A surface that mixes greasy side chains with polar and charged ones poses a chemical problem: a binder has to cover the first kind without stripping the others of water and leaving them unpaired. Our site, mostly helical with short stretches of loop, lay on Mediator of RNA polymerase II transcription subunit 31 from Coccomyxa, and our binder was a nanobody. Every structure and every effect on binding described here came from calculation, with nothing measured at the bench.

The target sequence was: MAALPDERRRFELELEFINSLANPQYVQWIAQTYGNDTSFLEYLQYLLYWKQPQFAKYIIYPHSLHFLGLLQSPEFRTAVALAPVRELIENQQFFMWQHFRKDRELSHEGSNASADQR

The starting nanobody was: EVQLVESGGGLVQPGGSLRLSCAASGGTLGNSAIGWFRQAPGKEREFVAAISKKFGIIAYADSVKGRFTISADNSKNTAYLQMNSLKPEDTAVYYCAKAIRVRRYDWGQGTLVTVSS

Co-folded model of the target and the binder:
Amino acid sequence: MAALPDERRRFELELEFINSLANPQYVQWIAQTYGNDTSFLEYLQYLLYWKQPQFAKYIIYPHSLHFLGLLQSPEFRTAVALAPVRELIENQQFFMWQHFRKDRELSHEGSNASADQR
Amino acid sequence: EVQLVESGGGLVQPGGSLRLSCAASGGTLGNSAIGWFRQAPGKEREFVAAISKKFGIIAYADSVKGRFTISADNSKNTAYLQMNSLKPEDTAVYYCAKAIRVRRYDWGQGTLVTVSS
Repeated sequence: MAALPDERRRFELELEFINSLANPQYVQWIAQTYGNDTSFLEYLQYLLYWKQPQFAKYIIYPHSLHFLGLLQSPEFRTAVALAPVRELIENQQFFMWQHFRKDRELSHEGSNASADQR
Repeated sequence: EVQLVESGGGLVQPGGSLRLSCAASGGTLGNSAIGWFRQAPGKEREFVAAISKKFGIIAYADSVKGRFTISADNSKNTAYLQMNSLKPEDTAVYYCAKAIRVRRYDWGQGTLVTVSS
């Protein structure tokens, strides 16, 4: 049965959002901005259905689902949001992913940007 | 409520080293995220470093990366900031903070670090 246009749009919007969680700086910004917002946290919980195999197969970056899982934890949101908001995005580099970026080419940053087009 | 006490500050020559300690009492550091911040005279408090062992998070401000190392020892209920290759611009009061929740912190009283010849 083909998906309805509204369901297809919702699917595409959710997929785009989940793929953006592969960016650690965006995850940090989300935690700082929405880490205490109950409605947003309920939305994150709702998105956990993407971990089911039939939906997870569309996720390009496995770390997106890992970060979605971590964002469910109040302790994680608190930890990743520790830096002051004004220094958040441009000066925050690197918590759990620093070793990958130091050891590899810049192509990994380009991969995160292209996920939004799929 | 956890009380945090910083120590290890002092006067040091440029290029020198200091190790700051942040001891917790009245509670445990446990799995809490711990940060170091600093405030130079006439300036705003700025982020220096953060650690969460539970999530494998370690972060540094660009100005201290490669020179400072944050760590924590749960058996001693203490967090540390190892400061190497100190510069005059590192002169500040250093504070440790325990993150309670997003944008809520328990702060220590601070320890003064002066880097001067």

Numbering ran sequentially along each chain, without an antibody scheme. Each mutant was built from and compared with the reference, the best design up to that point.

We began with serine in place of Ala33 in CDR1, and in CDR3, isoleucine in place of Val102 and tryptophan in place of Tyr105. Ala33 had rested on the target's Ala79, Val102 on its Gln32, Gly35, Arg77 and Ala81, and Tyr105 on its Leu82. Predicted binding was much weaker. No reliable complex emerged, and we could not separate the added polarity from the added bulk.

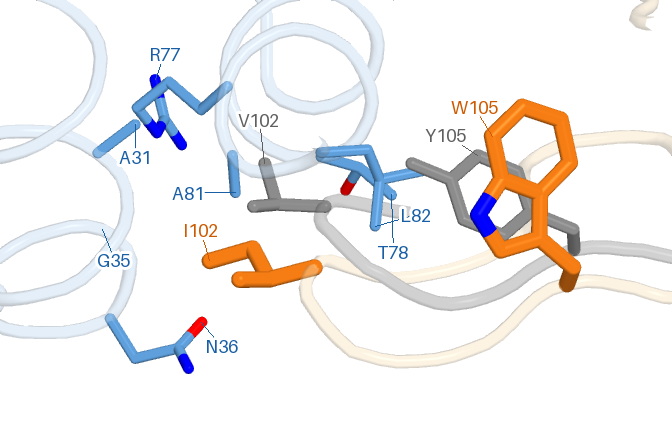
Isoleucine in place of Val102 and tryptophan in place of Tyr105 near the target's Arg77, Ala81 and Leu82, with old side chains gray, new ones orange and target residues blue. In every panel, a dashed line is a polar contact in that particular model; the discussion ignores those that don't recur across predictions.

The next mutant had serine in place of Asn31, valine in place of Ala33 and aspartate in place of Ile100. Asn31 had no lasting partner, Ala33 lay on the target's Ala79, and Ile100 grazed its Thr78. Predicted affinity was higher, and this became the reference. Val33 spread across the target's Glu75, Thr78 and Ala79, while Ser31 and Asp100 made only glancing contact. The nanobody also shifted: its Ser52 gained a hydrogen bond to Glu75, while its Phe37 and Ala50 left Leu82. Valine's extra nonpolar surface may have helped, though it was never tested alone.

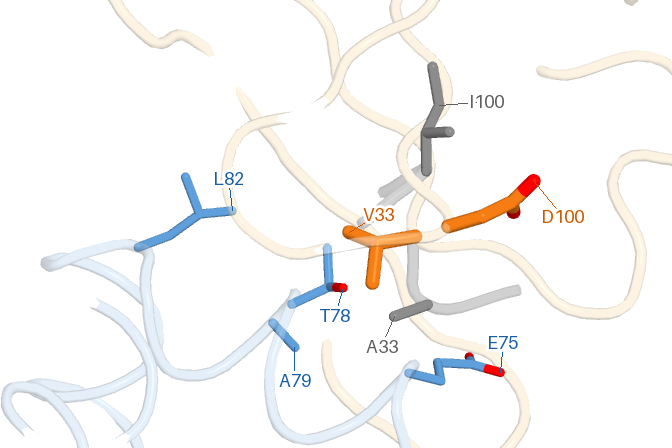
Valine in place of Ala33 and aspartate in place of Ile100, with the target's Glu75, Thr78, Ala79 and Leu82.

In CDR2 came tyrosine in place of Ser52, the residue now nestled against the target's Glu75 and hydrogen-bonded to it. Predicted affinity was far lower, with no dependable placement of the nanobody. Tyrosine carries its hydroxyl beyond a large ring, probably too far out for the same bond.

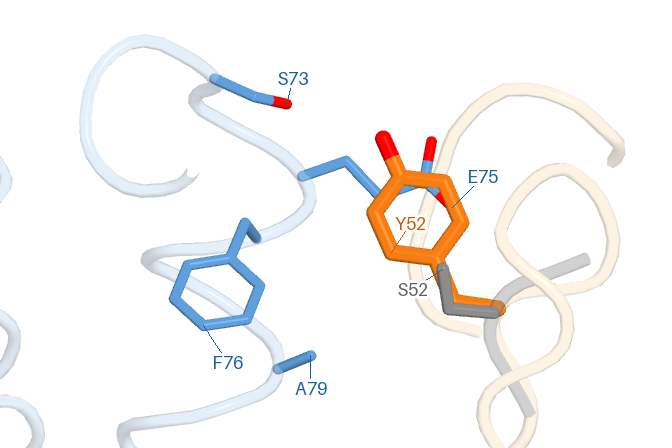
Tyrosine in place of Ser52, laid onto the reference pose near the target's Glu75, Phe76 and Ala79.

Farther along CDR2 we had leucine in place of Ala59, whose methyl group met the target's Pro84 and Val85. The result was much weaker predicted binding and an uncertain complex. Leucine suits such nonpolar neighbors chemically, so lack of room seemed the likelier problem.

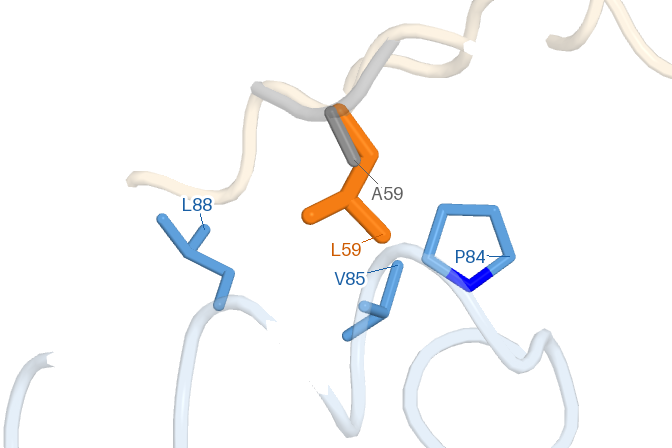
Leucine in place of Ala59, laid onto the reference pose beside the target's Pro84, Val85 and Leu88.

Then came glycine in place of Val102. The valine's side chain lay against the target's Ala31, Gly35 and Arg77, and its backbone hydrogen-bonded to Asn36 and Thr78. Predicted affinity came out far lower, and no clear binding mode remained. Glycine gives up side-chain packing and loosens the backbone, which could have cost both kinds of contact.

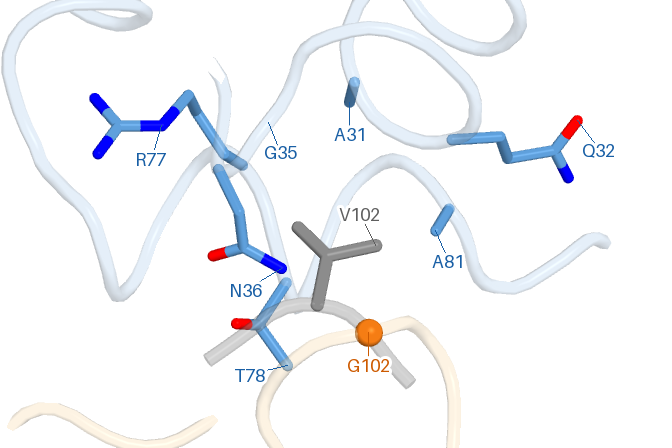
Glycine in place of Val102, with the target's Ala31, Gly35, Asn36, Arg77 and Thr78.

Another mutant put valine in place of Phe55, a CDR2 ring spanning the target's Leu70, Ser73, Glu75 and Phe76. Predicted binding was weaker. Valine kept Glu75 and Phe76 but lost Leu70 and Ser73, suggesting that this patch needed the reach of the ring as well as its greasiness.

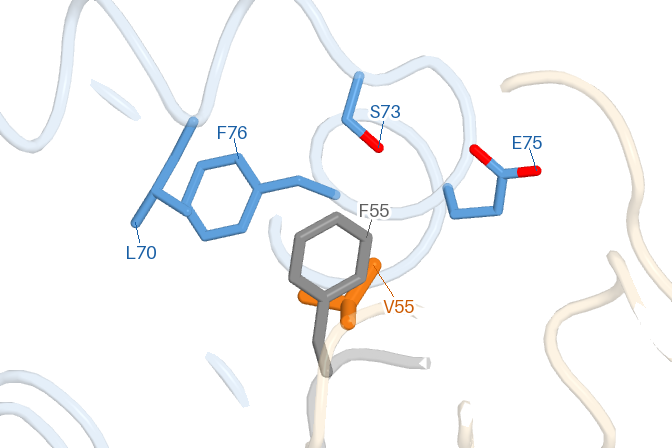
Valine in place of Phe55, facing the target's Leu70, Ser73, Glu75 and Phe76.

Next door was isoleucine in place of Lys54, which leaned on the target's Glu75 and had formed a salt bridge with it in the starting design. This gave a much lower predicted affinity. Isoleucine still lay against Glu75, so the contacts did not explain it. Losing a positive charge beside the carboxylate was one plausible cause.

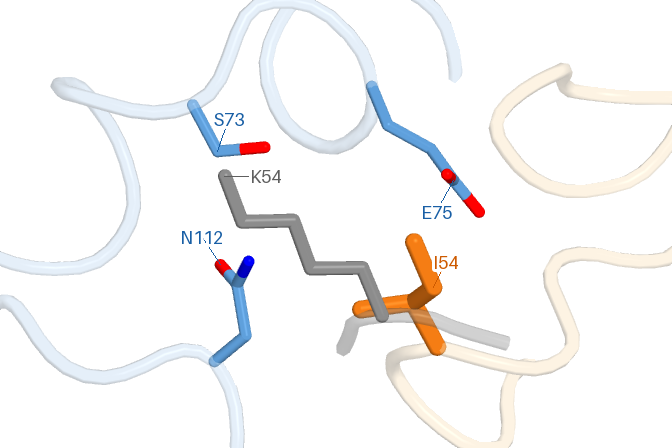
Isoleucine in place of Lys54, near the target's Ser73, Glu75 and Asn112.

We moved on to leucine in place of Ile58, a CDR2 residue that only brushed the target's Leu88. Predicted binding was far weaker, and the complex could not be placed with any certainty. So light a contact hardly accounted for that; isoleucine's branching near the backbone may have supported the shape of CDR2.

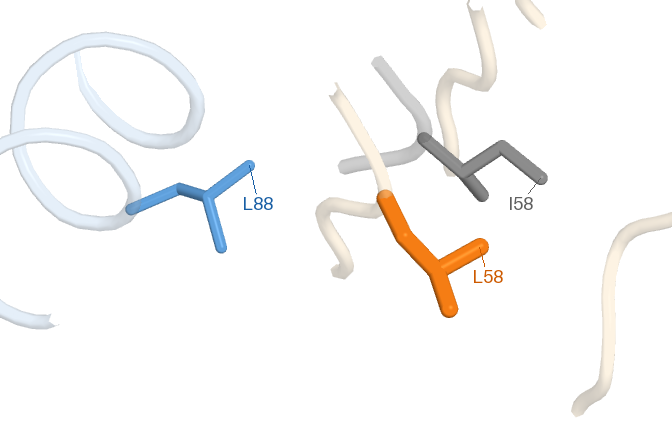
Leucine in place of Ile58, beside the target's Leu88.

One mutant combined threonine in place of Ser31, threonine in place of Gly56 and phenylalanine in place of Tyr105. The old residues skimmed the target's Glu75, Gln117 and Leu82, respectively. Its predicted affinity was much lower, with no trustworthy structure. Glycine allows backbone turns that threonine resists, but any of the three mutations could have been responsible.

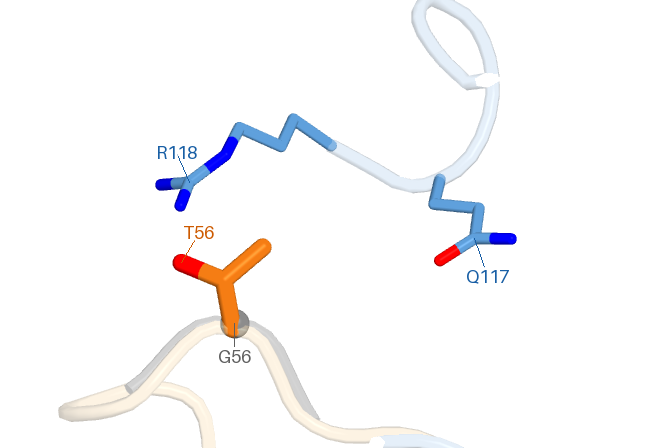
Threonine in place of Gly56, laid onto the reference pose near the target's Gln117 and Arg118.

We then had alanine in place of Val33, serine in place of Arg101 and serine in place of Val102. Val33 covered the target's Glu75, Thr78 and Ala79, Arg101 grazed Asn36 and Thr78, and Val102 held its contacts around Ala31 and Arg77. Predicted binding was much weaker, and the arrangement of the chains was unresolved. Trimming two well-packed valines probably mattered, although their shares were unknown.

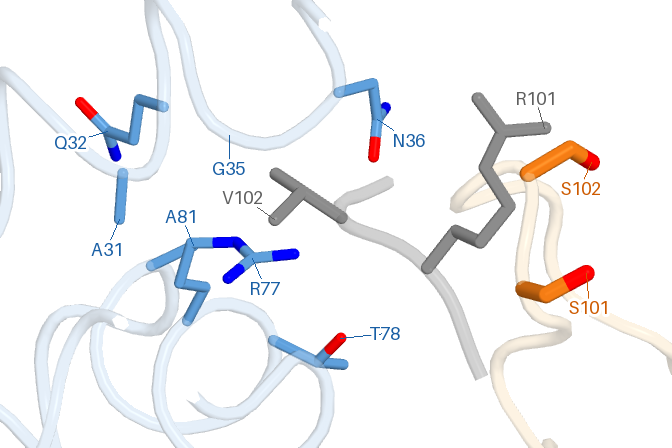
Serine in place of Arg101 and of Val102, laid onto the reference pose by the target's Ala31, Asn36, Arg77 and Thr78.

Back in CDR1 came glycine in place of Ser32, which had only a faint contact with the target's Glu75. Predicted binding was stronger, and we carried this mutant forward as the reference. Gly32 hydrogen-bonded to Glu75 through its backbone, and the nanobody's Arg103 gained a bond to the backbone of the target's Gln32. A small adjustment of the loop may have given Glu75 an extra polar partner.

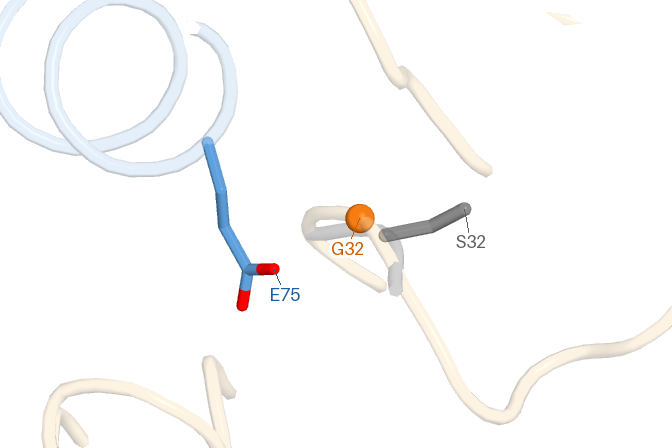
Glycine in place of Ser32, next to the target's Glu75.

Beside it we tried arginine in place of Ser31, also at the fringe of the target's Glu75. Here predicted affinity was far lower. The nanobody shifted, and arginine still only grazed Glu75, forming no salt bridge. Its bulk may have disturbed the fit with no charge pairing in return.

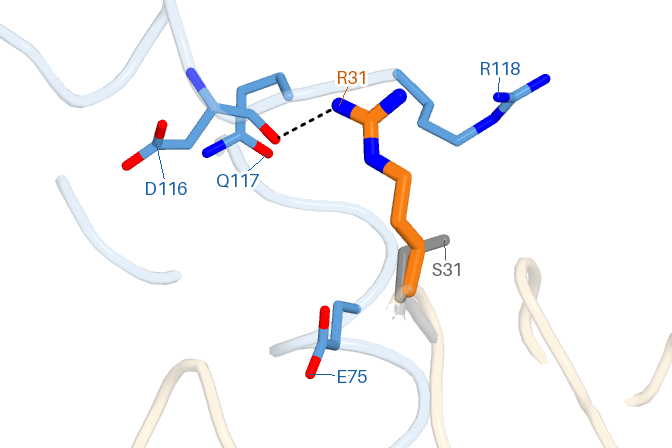
Arginine in place of Ser31, with the old binder laid onto the new pose near the target's Glu75, Asp116, Gln117 and Arg118.

In CDR3 we had glutamine in place of Arg101, asparagine in place of Arg103 and threonine in place of Arg104. Arg101 hydrogen-bonded through its backbone to the target's Thr78, Arg103 bonded to the backbone of Gln32, and Arg104 had no steady partner. The mutant had higher predicted affinity and took over as the reference. Gln101 kept the backbone bond, Asn103 merely brushed Gln32, and Thr104 brushed Asn36. With a hydrogen bond lost, the contacts did not explain the gain. Shedding three positive charges near the target's Arg77 might have eased repulsion.

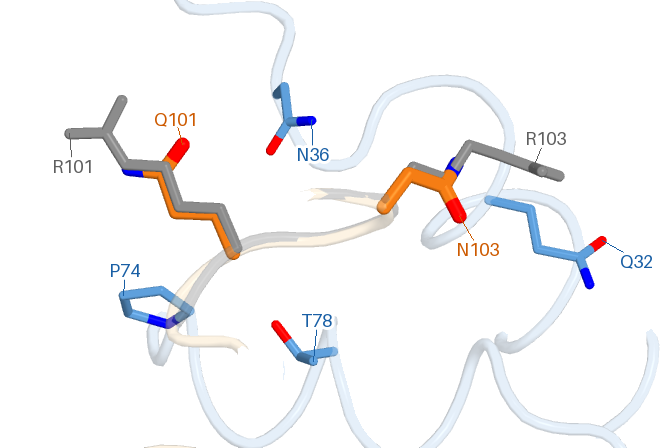
Glutamine in place of Arg101 and asparagine in place of Arg103, with the target's Gln32, Asn36, Pro74 and Thr78.

The following mutant carried serine in place of Gly32, valine in place of Phe55 and arginine in place of Ala59. Gly32 had bonded to the target's Glu75, Phe55 had covered the patch from Leu70 to Phe76, and Ala59 had met Pro84 and Val85. Predicted binding was far weaker, with no convincing complex. Ser32 and Val55 had each been the poorer choice in single comparisons, and arginine probably crowded a small nonpolar spot.

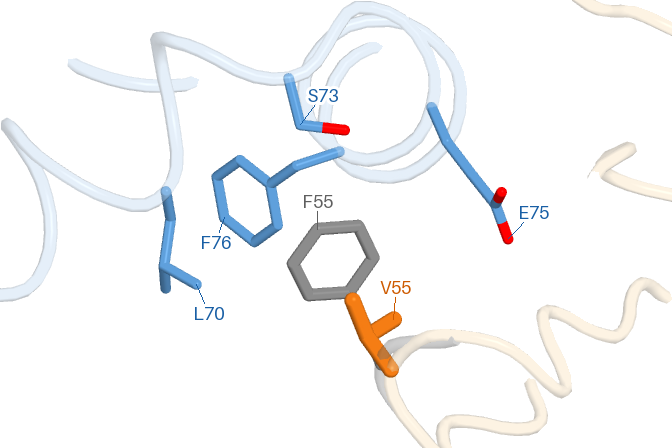
Valine in place of Phe55, laid onto the reference pose by the target's Leu70, Ser73, Glu75 and Phe76.

Returning to CDR3, we had serine in place of Asp100, leucine in place of Val102 and glycine in place of Tyr105. Asp100 lightly touched the target's Pro74, Glu75 and Thr78, and Tyr105 its Thr78 and Leu82. Val102 sat on Ala31 and Arg77, with both backbone bonds intact. Much lower predicted affinity followed, and the nanobody found no settled position. Leucine may have fitted valine's niche poorly, but the other mutations could also have unsettled the loop.

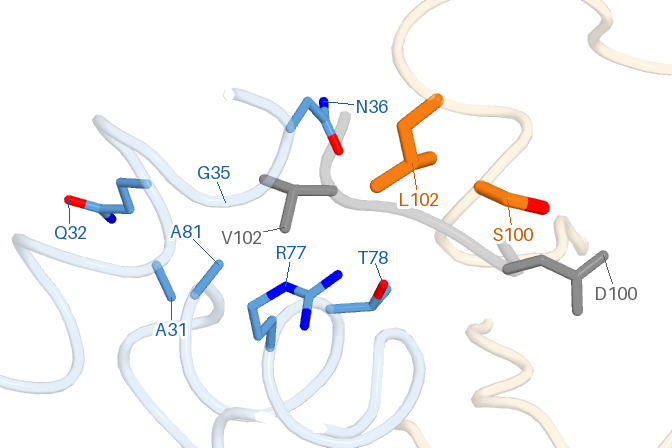
Serine in place of Asp100 and leucine in place of Val102, laid onto the reference pose near the target's Ala31, Asn36, Arg77 and Thr78.

We also examined threonine in place of Gly32, alanine in place of Val102 and isoleucine in place of Thr104. Gly32 bonded to the target's Glu75, Val102 lay on Ala31 and Arg77, and Thr104 skimmed Asn36. Predicted binding was much weaker. Thr32 kept the backbone bond to Glu75, so that bond did not require glycine, and Ile104 still skimmed Asn36. The nanobody's Val33 gained contact with Glu75, and its Asn103 a bond to the backbone of Gln32. Ala102 retained its backbone bonds and Arg77 but lost Ala31, a possible cause that this triple mutant could not isolate.

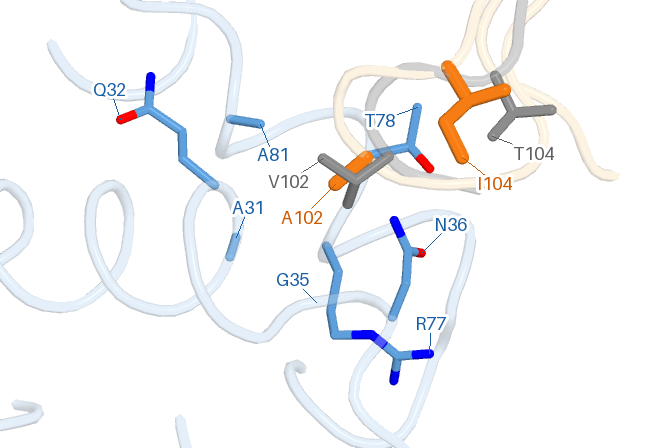
Alanine in place of Val102 and isoleucine in place of Thr104, with the target's Ala31, Asn36, Arg77 and Thr78.

The best design overall was therefore the mutant that replaced the three CDR3 arginines. It differed from the start by Ser31, Gly32, Val33, Asp100, Gln101, Asn103 and Thr104, with far stronger predicted binding and a confidently modelled interface.

Its sequence was: EVQLVESGGGLVQPGGSLRLSCAASGGTLGSGVIGWFRQAPGKEREFVAAISKKFGIIAYADSVKGRFTISADNSKNTAYLQMNSLKPEDTAVYYCAKADQVNTYDWGQGTLVTVSS

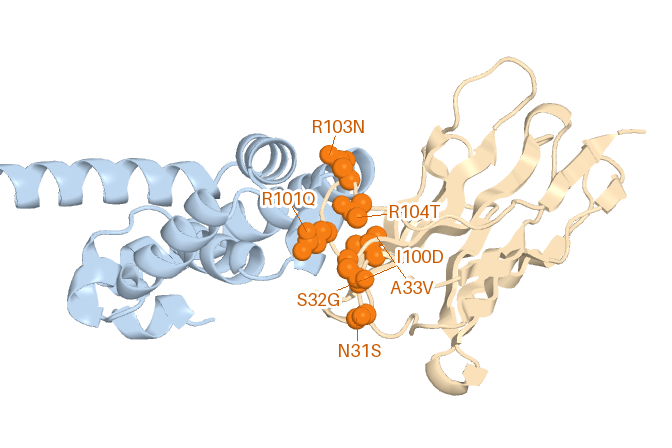
The whole final complex, with the target pale blue, the binder pale orange and side chains that differ from the start shown as orange spheres.

So what did this target want? The predictions favored surrounding its Glu75 with a backbone hydrogen bond from the nanobody's Gly32, a small hydroxyl at position 52 and a lysine at 54. They favored nonpolar groups of the proper size: valine at 33 on the target's Thr78 and Ala79, phenylalanine at 55 across Leu70 and Phe76, and alanine at 59 against Pro84 and Val85. The nanobody's Phe47 and Ile57 added packing but were never varied. In CDR3, they favored valine at 102 against the target's Ala31 and Arg77, backbone bonds to Asn36 and Thr78, and, as a group, neutral polar residues at 101, 103 and 104.

The predictions argued against bulky side chains at nanobody positions 31, 52 and 59, against losing Lys54, and against shrinking Phe55 or Val102. Even Ile58, at the edge of the interface, was better left alone. One possible strain went untested: the nanobody's Asp62 still sat near the like charge of the target's Glu87.